Substitutions in a minibinder against a bacterial methenyltetrahydrofolate cyclohydrolase

The starting design was a 65-residue minibinder with three helices, and how it sat on its target, a bacterial methenyltetrahydrofolate cyclohydrolase, could not be modelled with confidence. All structures and binding effects described here were computed, and none was measured.

Target sequence: MTGRHVLSKFGQEIAETVAQIKSNGKRAPHLAAILVGNDGPSQNYVAMKARDCDEVGFNSTVIRMKETISEEKLLDKIAELNADDDIDGFIVQLPLPTHMDENKVILAIDPKKDMDGFCPENVGK

Starting binder: QALEEVERREERWGSLSLEEAIEIAAKEDPSMTRKEIAAEYDFYQILVRLVFPPLKERLREAEQQ

Predicted complex (target, then binder):
Amino acid sequence: MTGRHVLSKFGQEIAETVAQIKSNGKRAPHLAAILVGNDGPSQNYVAMKARDCDEVGFNSTVIRMKETISEEKLLDKIAELNADDDIDGFIVQLPLPTHMDENKVILAIDPKKDMDGFCPENVGK
Amino acid sequence: QALEEVERREERWGSLSLEEAIEIAAKEDPSMTRKEIAAEYDFYQILVRLVFPPLKERLREAEQQ
């Protein structure tokens, strides 16, 4: 599991860049991730993203919500992150529980903060 | 000088293709699949987009002191 960081050279360059931000007295970039439920692969993906953030010096916040949470409460949390000036970007880890409309949730994310909305494999389709 | 180096790094990251990332990753961990490598590449591209614009702005402000 450790050593699955395939782009470690590029991680070092990002980390040096973040260190320069910090040496200029500015806060580190801050990413958040919402994880709904306990899906095993989703847990692994969020943990990998949090580890990548830590290695490069980003602040990261993982927001864990119960699988049974209502869609409305998830949308309320998204609105909170959209308005939070301390969060530079965030993701909602898919898949969501079946009682939620994934398209509605994705559309609720402020495009300026939507870190998954520009995934190259999605843009190419 | 610091700004110029940051701009060179940004350009290098912007020119990195998925095929190049697969070649690099195959040397680091030959057991990874193309899908796994693509997911890491996509996430690192997100980190790059978040880091370079604010760093360039902050370096410009510091150099004006």

Each candidate was made from the baseline, meaning the best design so far, and compared with it. Substitutions were always in the binder.

The first candidate put leucine in place of Phe43, in helix 3, and predicted binding was unchanged. This exchanged an aromatic ring for a smaller hydrophobic group, but neither version had a reliable pose. Phenylalanine stayed.

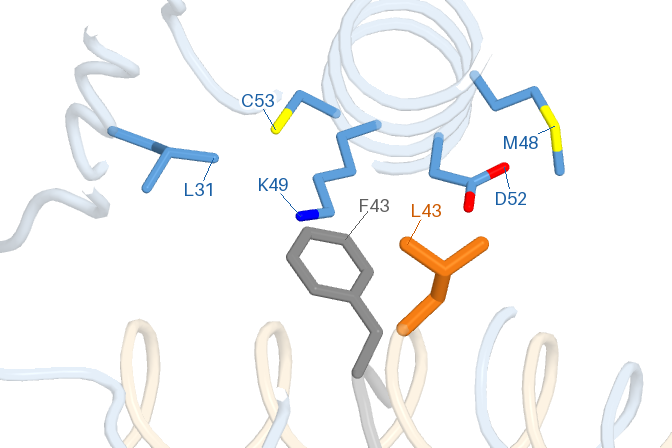
Leucine in place of Phe43, with the old side chain gray, the new one orange and the target's residues, including Leu31, Lys49 and Cys53, blue. In every panel, a dashed line is a polar contact in that particular model; only those that persist from model to model count as bonds in the text.

Arginine in place of Met32, in a loop, was predicted to be neutral. The added positive charge left the binder's placement uncertain, and it was not kept.

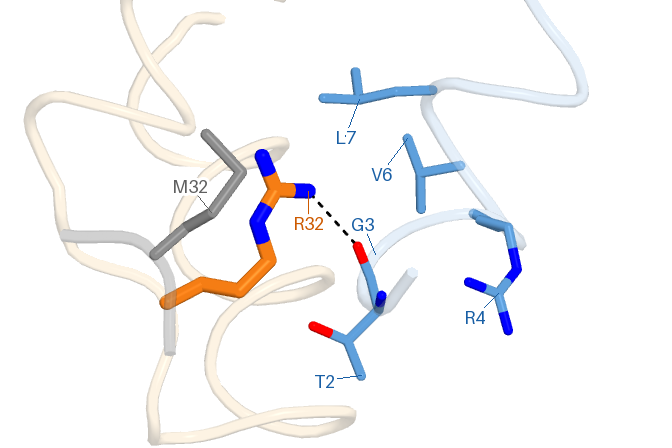
Arginine in place of Met32, with target Gly3, Arg4 and Val6.

A candidate with tyrosine in place of Arg9 in helix 1 and glutamate in place of Leu47 in helix 3 ranked worse. One substitution removed a charge and the other made a hydrophobic position acidic. With no dependable pose, contacts could not explain the decline, and both were dropped.

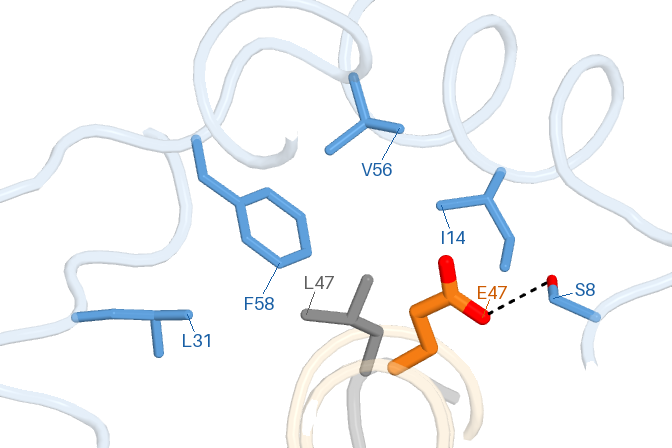
Glutamate in place of Leu47, with target Ile14, Leu31 and Phe58.

Phenylalanine in place of Trp13 in helix 1, together with glutamine in place of Leu59 in helix 3, left predicted binding unchanged. The smaller ring and the more polar side chain brought no clear binding mode, so the baseline stood.

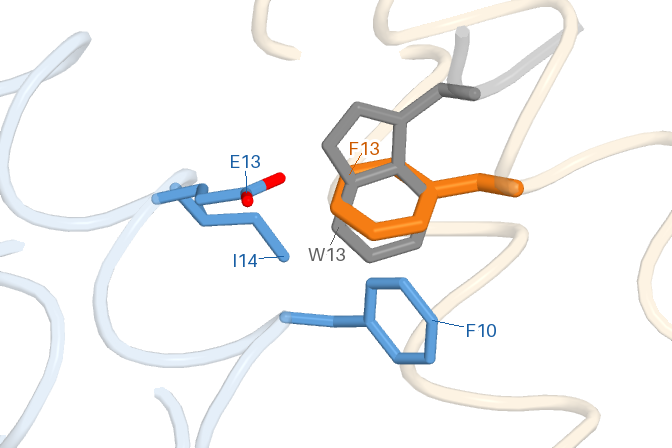
Phenylalanine in place of Trp13, with target Phe10, Glu13 and Ile14.

With glutamine in place of Glu28 in helix 2 and alanine in place of Phe43, the predicted effect was neutral. Neither was kept. Since the pose was still unresolved, this said little about whether the lost charge or ring would matter in a formed interface.

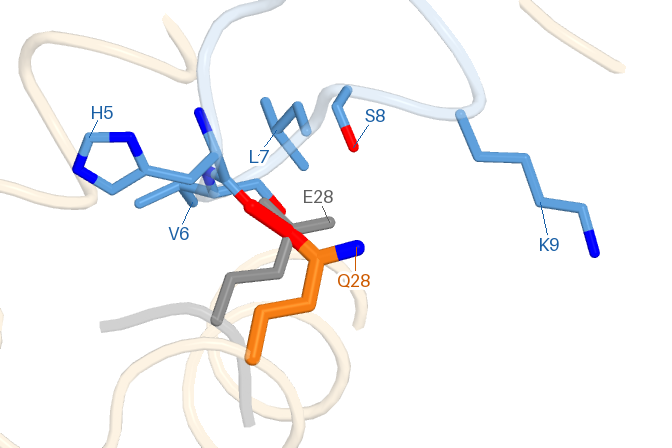
Glutamine in place of Glu28, with target Val6, Leu7 and Ser8.

Aspartate in place of Ala21 in helix 2 and arginine in place of Leu55 in helix 3 ranked level with the baseline. Both made nonpolar positions charged without settling the binder on the target, and both were set aside.

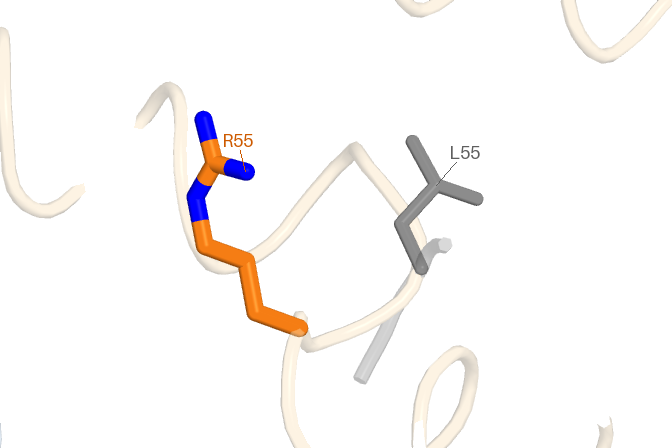
Arginine in place of Leu55, with the old binder laid onto the new pose and no target residue near enough to draw.

Arginine in place of Asp42, in helix 3, was predicted to be neutral. Reversing the charge gave no trustworthy contacts, and the starting design remained the baseline.

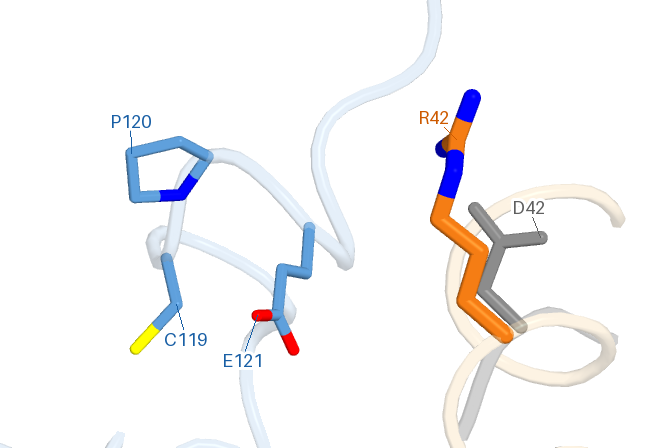
Arginine in place of Asp42, with target Cys119, Pro120 and Glu121.

Leucine in place of Pro54, in helix 3, was predicted to bind better. A confident pose appeared, with the leucine against target Pro29 and Asp88. Proline lacks the backbone NH used in helical hydrogen bonding, so the substitution may have steadied the helix while also supplying a larger hydrophobic surface. This candidate became the baseline.

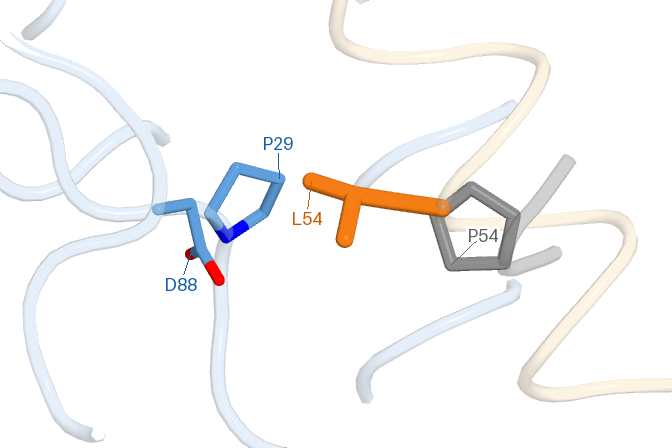
Leucine in place of Pro54, with target Pro29 and Asp88.

Tyrosine in place of Phe43 left predicted binding unchanged. Phenylalanine had rested against target Lys49, Asp52 and Cys53, and tyrosine kept the lysine and aspartate contacts but lost the cysteine. The added hydroxyl apparently offered no net advantage, so phenylalanine was retained.

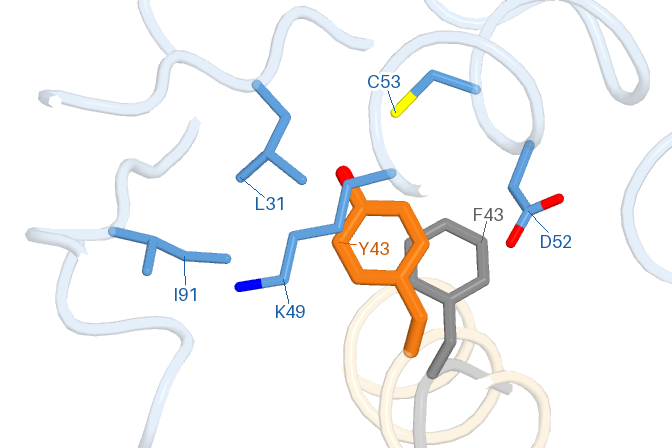
Tyrosine in place of Phe43, with target Lys49, Asp52 and Cys53.

Methionine in place of Ile24 in helix 2, combined with isoleucine in place of Leu50 in helix 3, ranked far better. Ile24 had only grazed target Val6, whereas the longer, flexible methionine lay against target Leu7. Position 50 kept target Phe58 and exchanged Asp88 for Met115, a more natural partner for a hydrocarbon side chain. Binder Arg9 also gained hydrogen bonds to target Thr17 and Gln20, and binder Glu28 gained contact with target Val6. Better hydrophobic fit was a plausible cause, though neither substitution was tested alone. Both were carried forward.

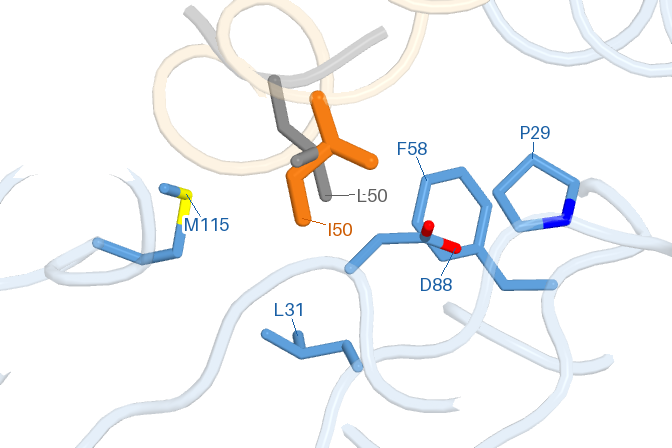
Isoleucine in place of Leu50, with target Phe58, Asp88 and Met115.

With aspartate in place of Glu28, predicted binding was greatly reduced. Glutamate had lain along target Val6, Leu7 and Ser8, hydrogen bonding to the backbone of Leu7 and Ser8 and to the serine side chain. Aspartate kept only the Val6 contact, and binder Ala21 lost target Leu7. Aspartate carries the same charge but is one carbon shorter, which suggested that reach mattered once the interface had formed. Glutamate stayed.

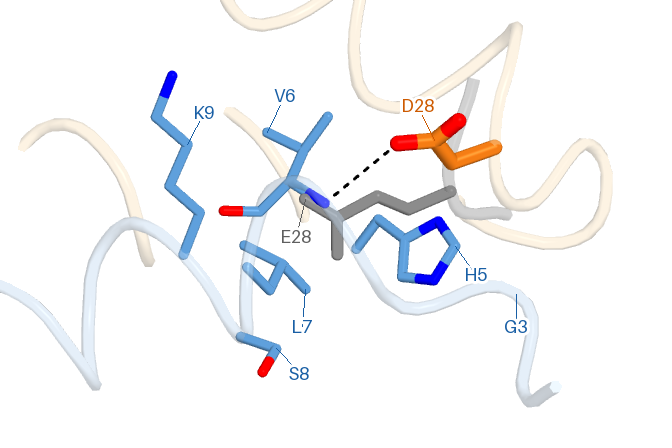
Aspartate in place of Glu28, with target Val6, Leu7 and Ser8.

Glycine in place of Ala25 in helix 2 and methionine in place of Phe52 in helix 3 were together predicted to be deleterious. Alanine had pressed against target Val6, while glycine only brushed Val6 and Leu7. The phenylalanine ring had covered target Glu13 and Thr17, where methionine found no stable contact, and binder Arg9 lost its salt bridge to target Glu13. Lost packing at either site, or glycine's tendency to loosen helices, could have been responsible. Both were discarded.

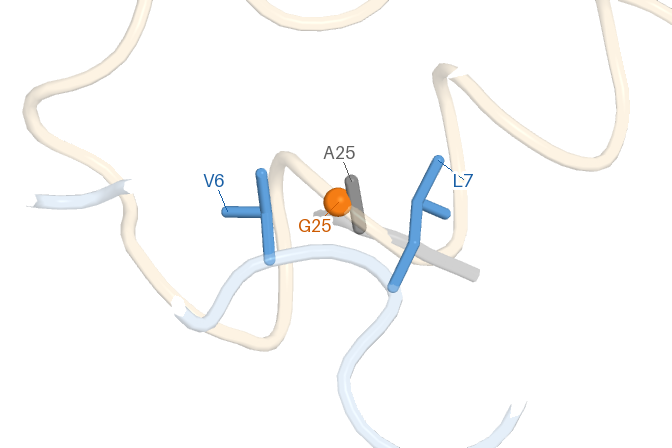
Glycine in place of Ala25, with target Val6 and Leu7.

Alanine in place of Arg58, in helix 3, improved predicted binding. Arginine had held its positive charge close to that of target Lys26. Alanine still touched the lysine, so relief of repulsion was the likely benefit, although contacts elsewhere also shifted, with binder Glu40 gaining a hydrogen bond to the backbone of target Leu7 and binder Glu28 losing one. The alanine joined the baseline.

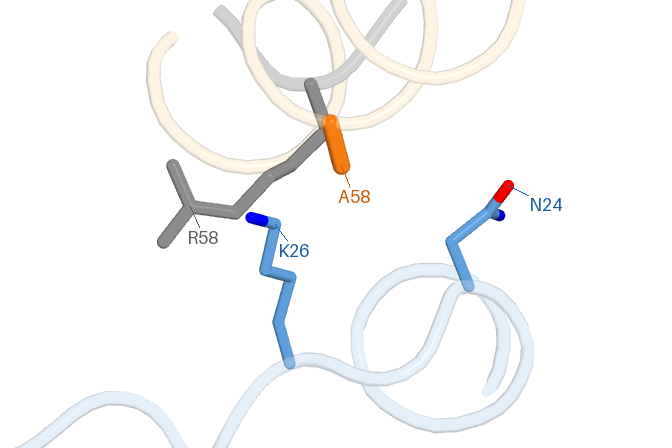
Alanine in place of Arg58, with target Asn24 and Lys26.

For methionine in place of Gln45, in helix 3, the predicted effect was neutral. Both side chains lay against target Phe10, and a new contact between binder Phe43 and target Phe118 brought no evident benefit. The position seemed to tolerate polar and nonpolar groups of this size, and glutamine remained.

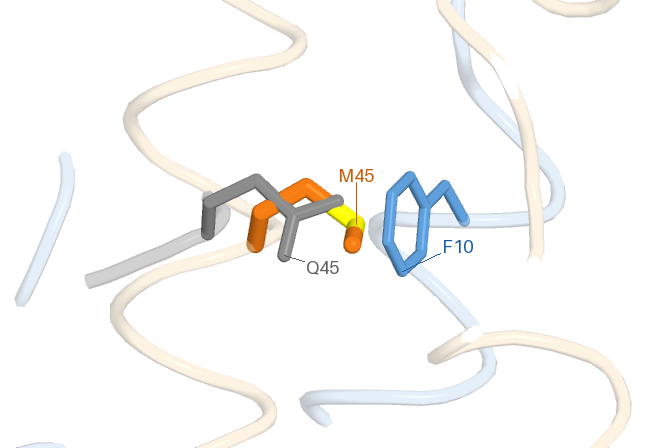
Methionine in place of Gln45, with target Phe10.

The next candidate put isoleucine in place of Leu16 in a loop and, in helix 3, aspartate in place of Ala39, lysine in place of Glu40 and leucine in place of Val48, and it ranked better. Position 16 stayed on target Phe10, and position 48 on target Phe10 and Ile14. Position 39 remained marginal, skimming target Tyr45 instead of Lys49. Lysine at 40 kept its packing on target Leu7 and formed a salt bridge with target Asp52, giving up the glutamate's contacts with His5 and Val6 and its hydrogen bonds to the target backbone. Binder Met24 gained target Phe10, and binder Glu28 recovered its bond to the Leu7 backbone. The new charge pair may have helped, but no substitution could be credited separately. All four were kept.

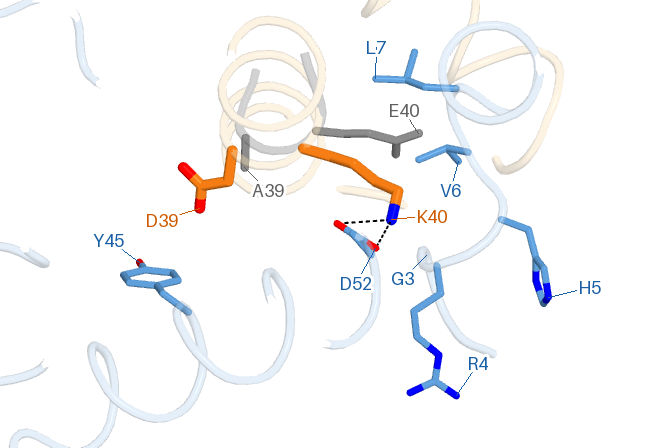
Lysine in place of Glu40 and aspartate in place of Ala39, with target Leu7, Tyr45 and Asp52.

Phenylalanine in place of Leu47 with lysine in place of Ile50 was predicted to bind far worse. The ring kept leucine's contacts with target Ile14 and Phe58 and added Thr17. Lysine held on to target Met115 and hydrogen bonded to the backbone of target Lys112, but lost Phe58. The pose shifted, and binder Arg9 traded its salt bridge with target Glu13 for one with Glu16. Extra bulk or a charge in this hydrophobic patch may have displaced the binder, and neither substitution was kept.

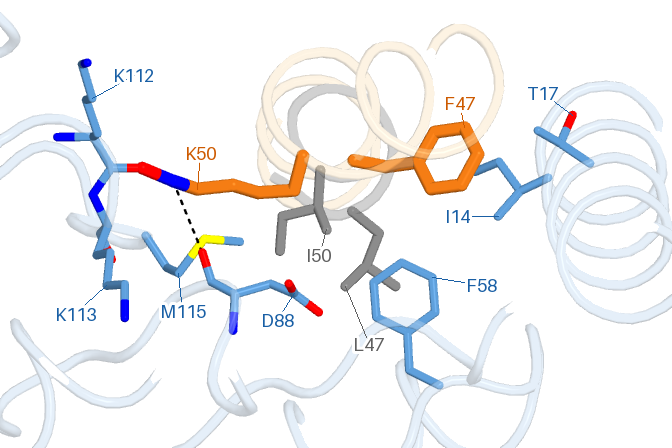
Lysine in place of Ile50 and phenylalanine in place of Leu47, with target Ile14, Phe58, Lys112 and Met115.

The best design overall ranked far better than the start and had a confidently predicted interface. It carried Ile16, Met24, Asp39, Lys40, Leu48, Ile50, Leu54 and Ala58.

Final binder: QALEEVERREERWGSISLEEAIEMAAKEDPSMTRKEIADKYDFYQILLRIVFPLLKEALREAEQQ

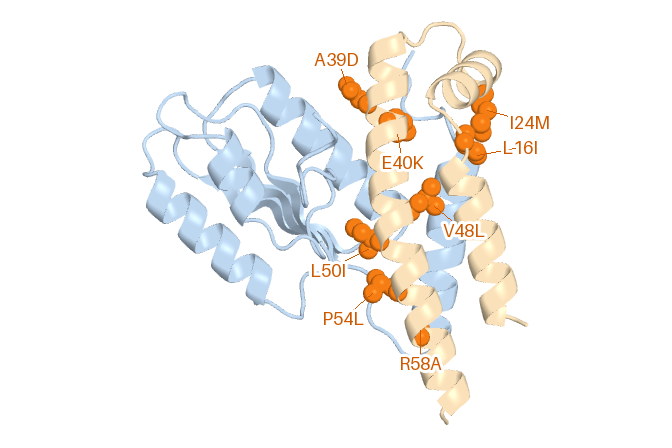
The final complex, with the target pale blue, the binder pale orange and the side chains that differ from the start as orange spheres.

For this target, the predictions favored a hydrophobic face on helix 3. Binder Leu47, Ile50, Val51 and Leu54 covered target Ile14, Ile21, Pro29, Phe58 and Met115 with aliphatic side chains, while binder Phe43 and Phe52 supplied flanking rings. Target Phe10 was met by binder Trp13, Ile16, Met24, Tyr41, Tyr44 and Leu48, though many of these positions were never varied alone.

Around that core, the predictions favored a full-length glutamate at binder position 28 to reach target Leu7 and Ser8, and a small uncharged residue at 58 beside target Lys26. Positive side chains at 9 and 40 paired with target Glu13 and Asp52. The predictions argued against proline at 54, aspartate at 28 and arginine at 58. Less firmly, because these came in pairs, they disfavored tyrosine at 9, glycine at 25, charge or extra bulk at 47, lysine at 50 and loss of the ring at 52.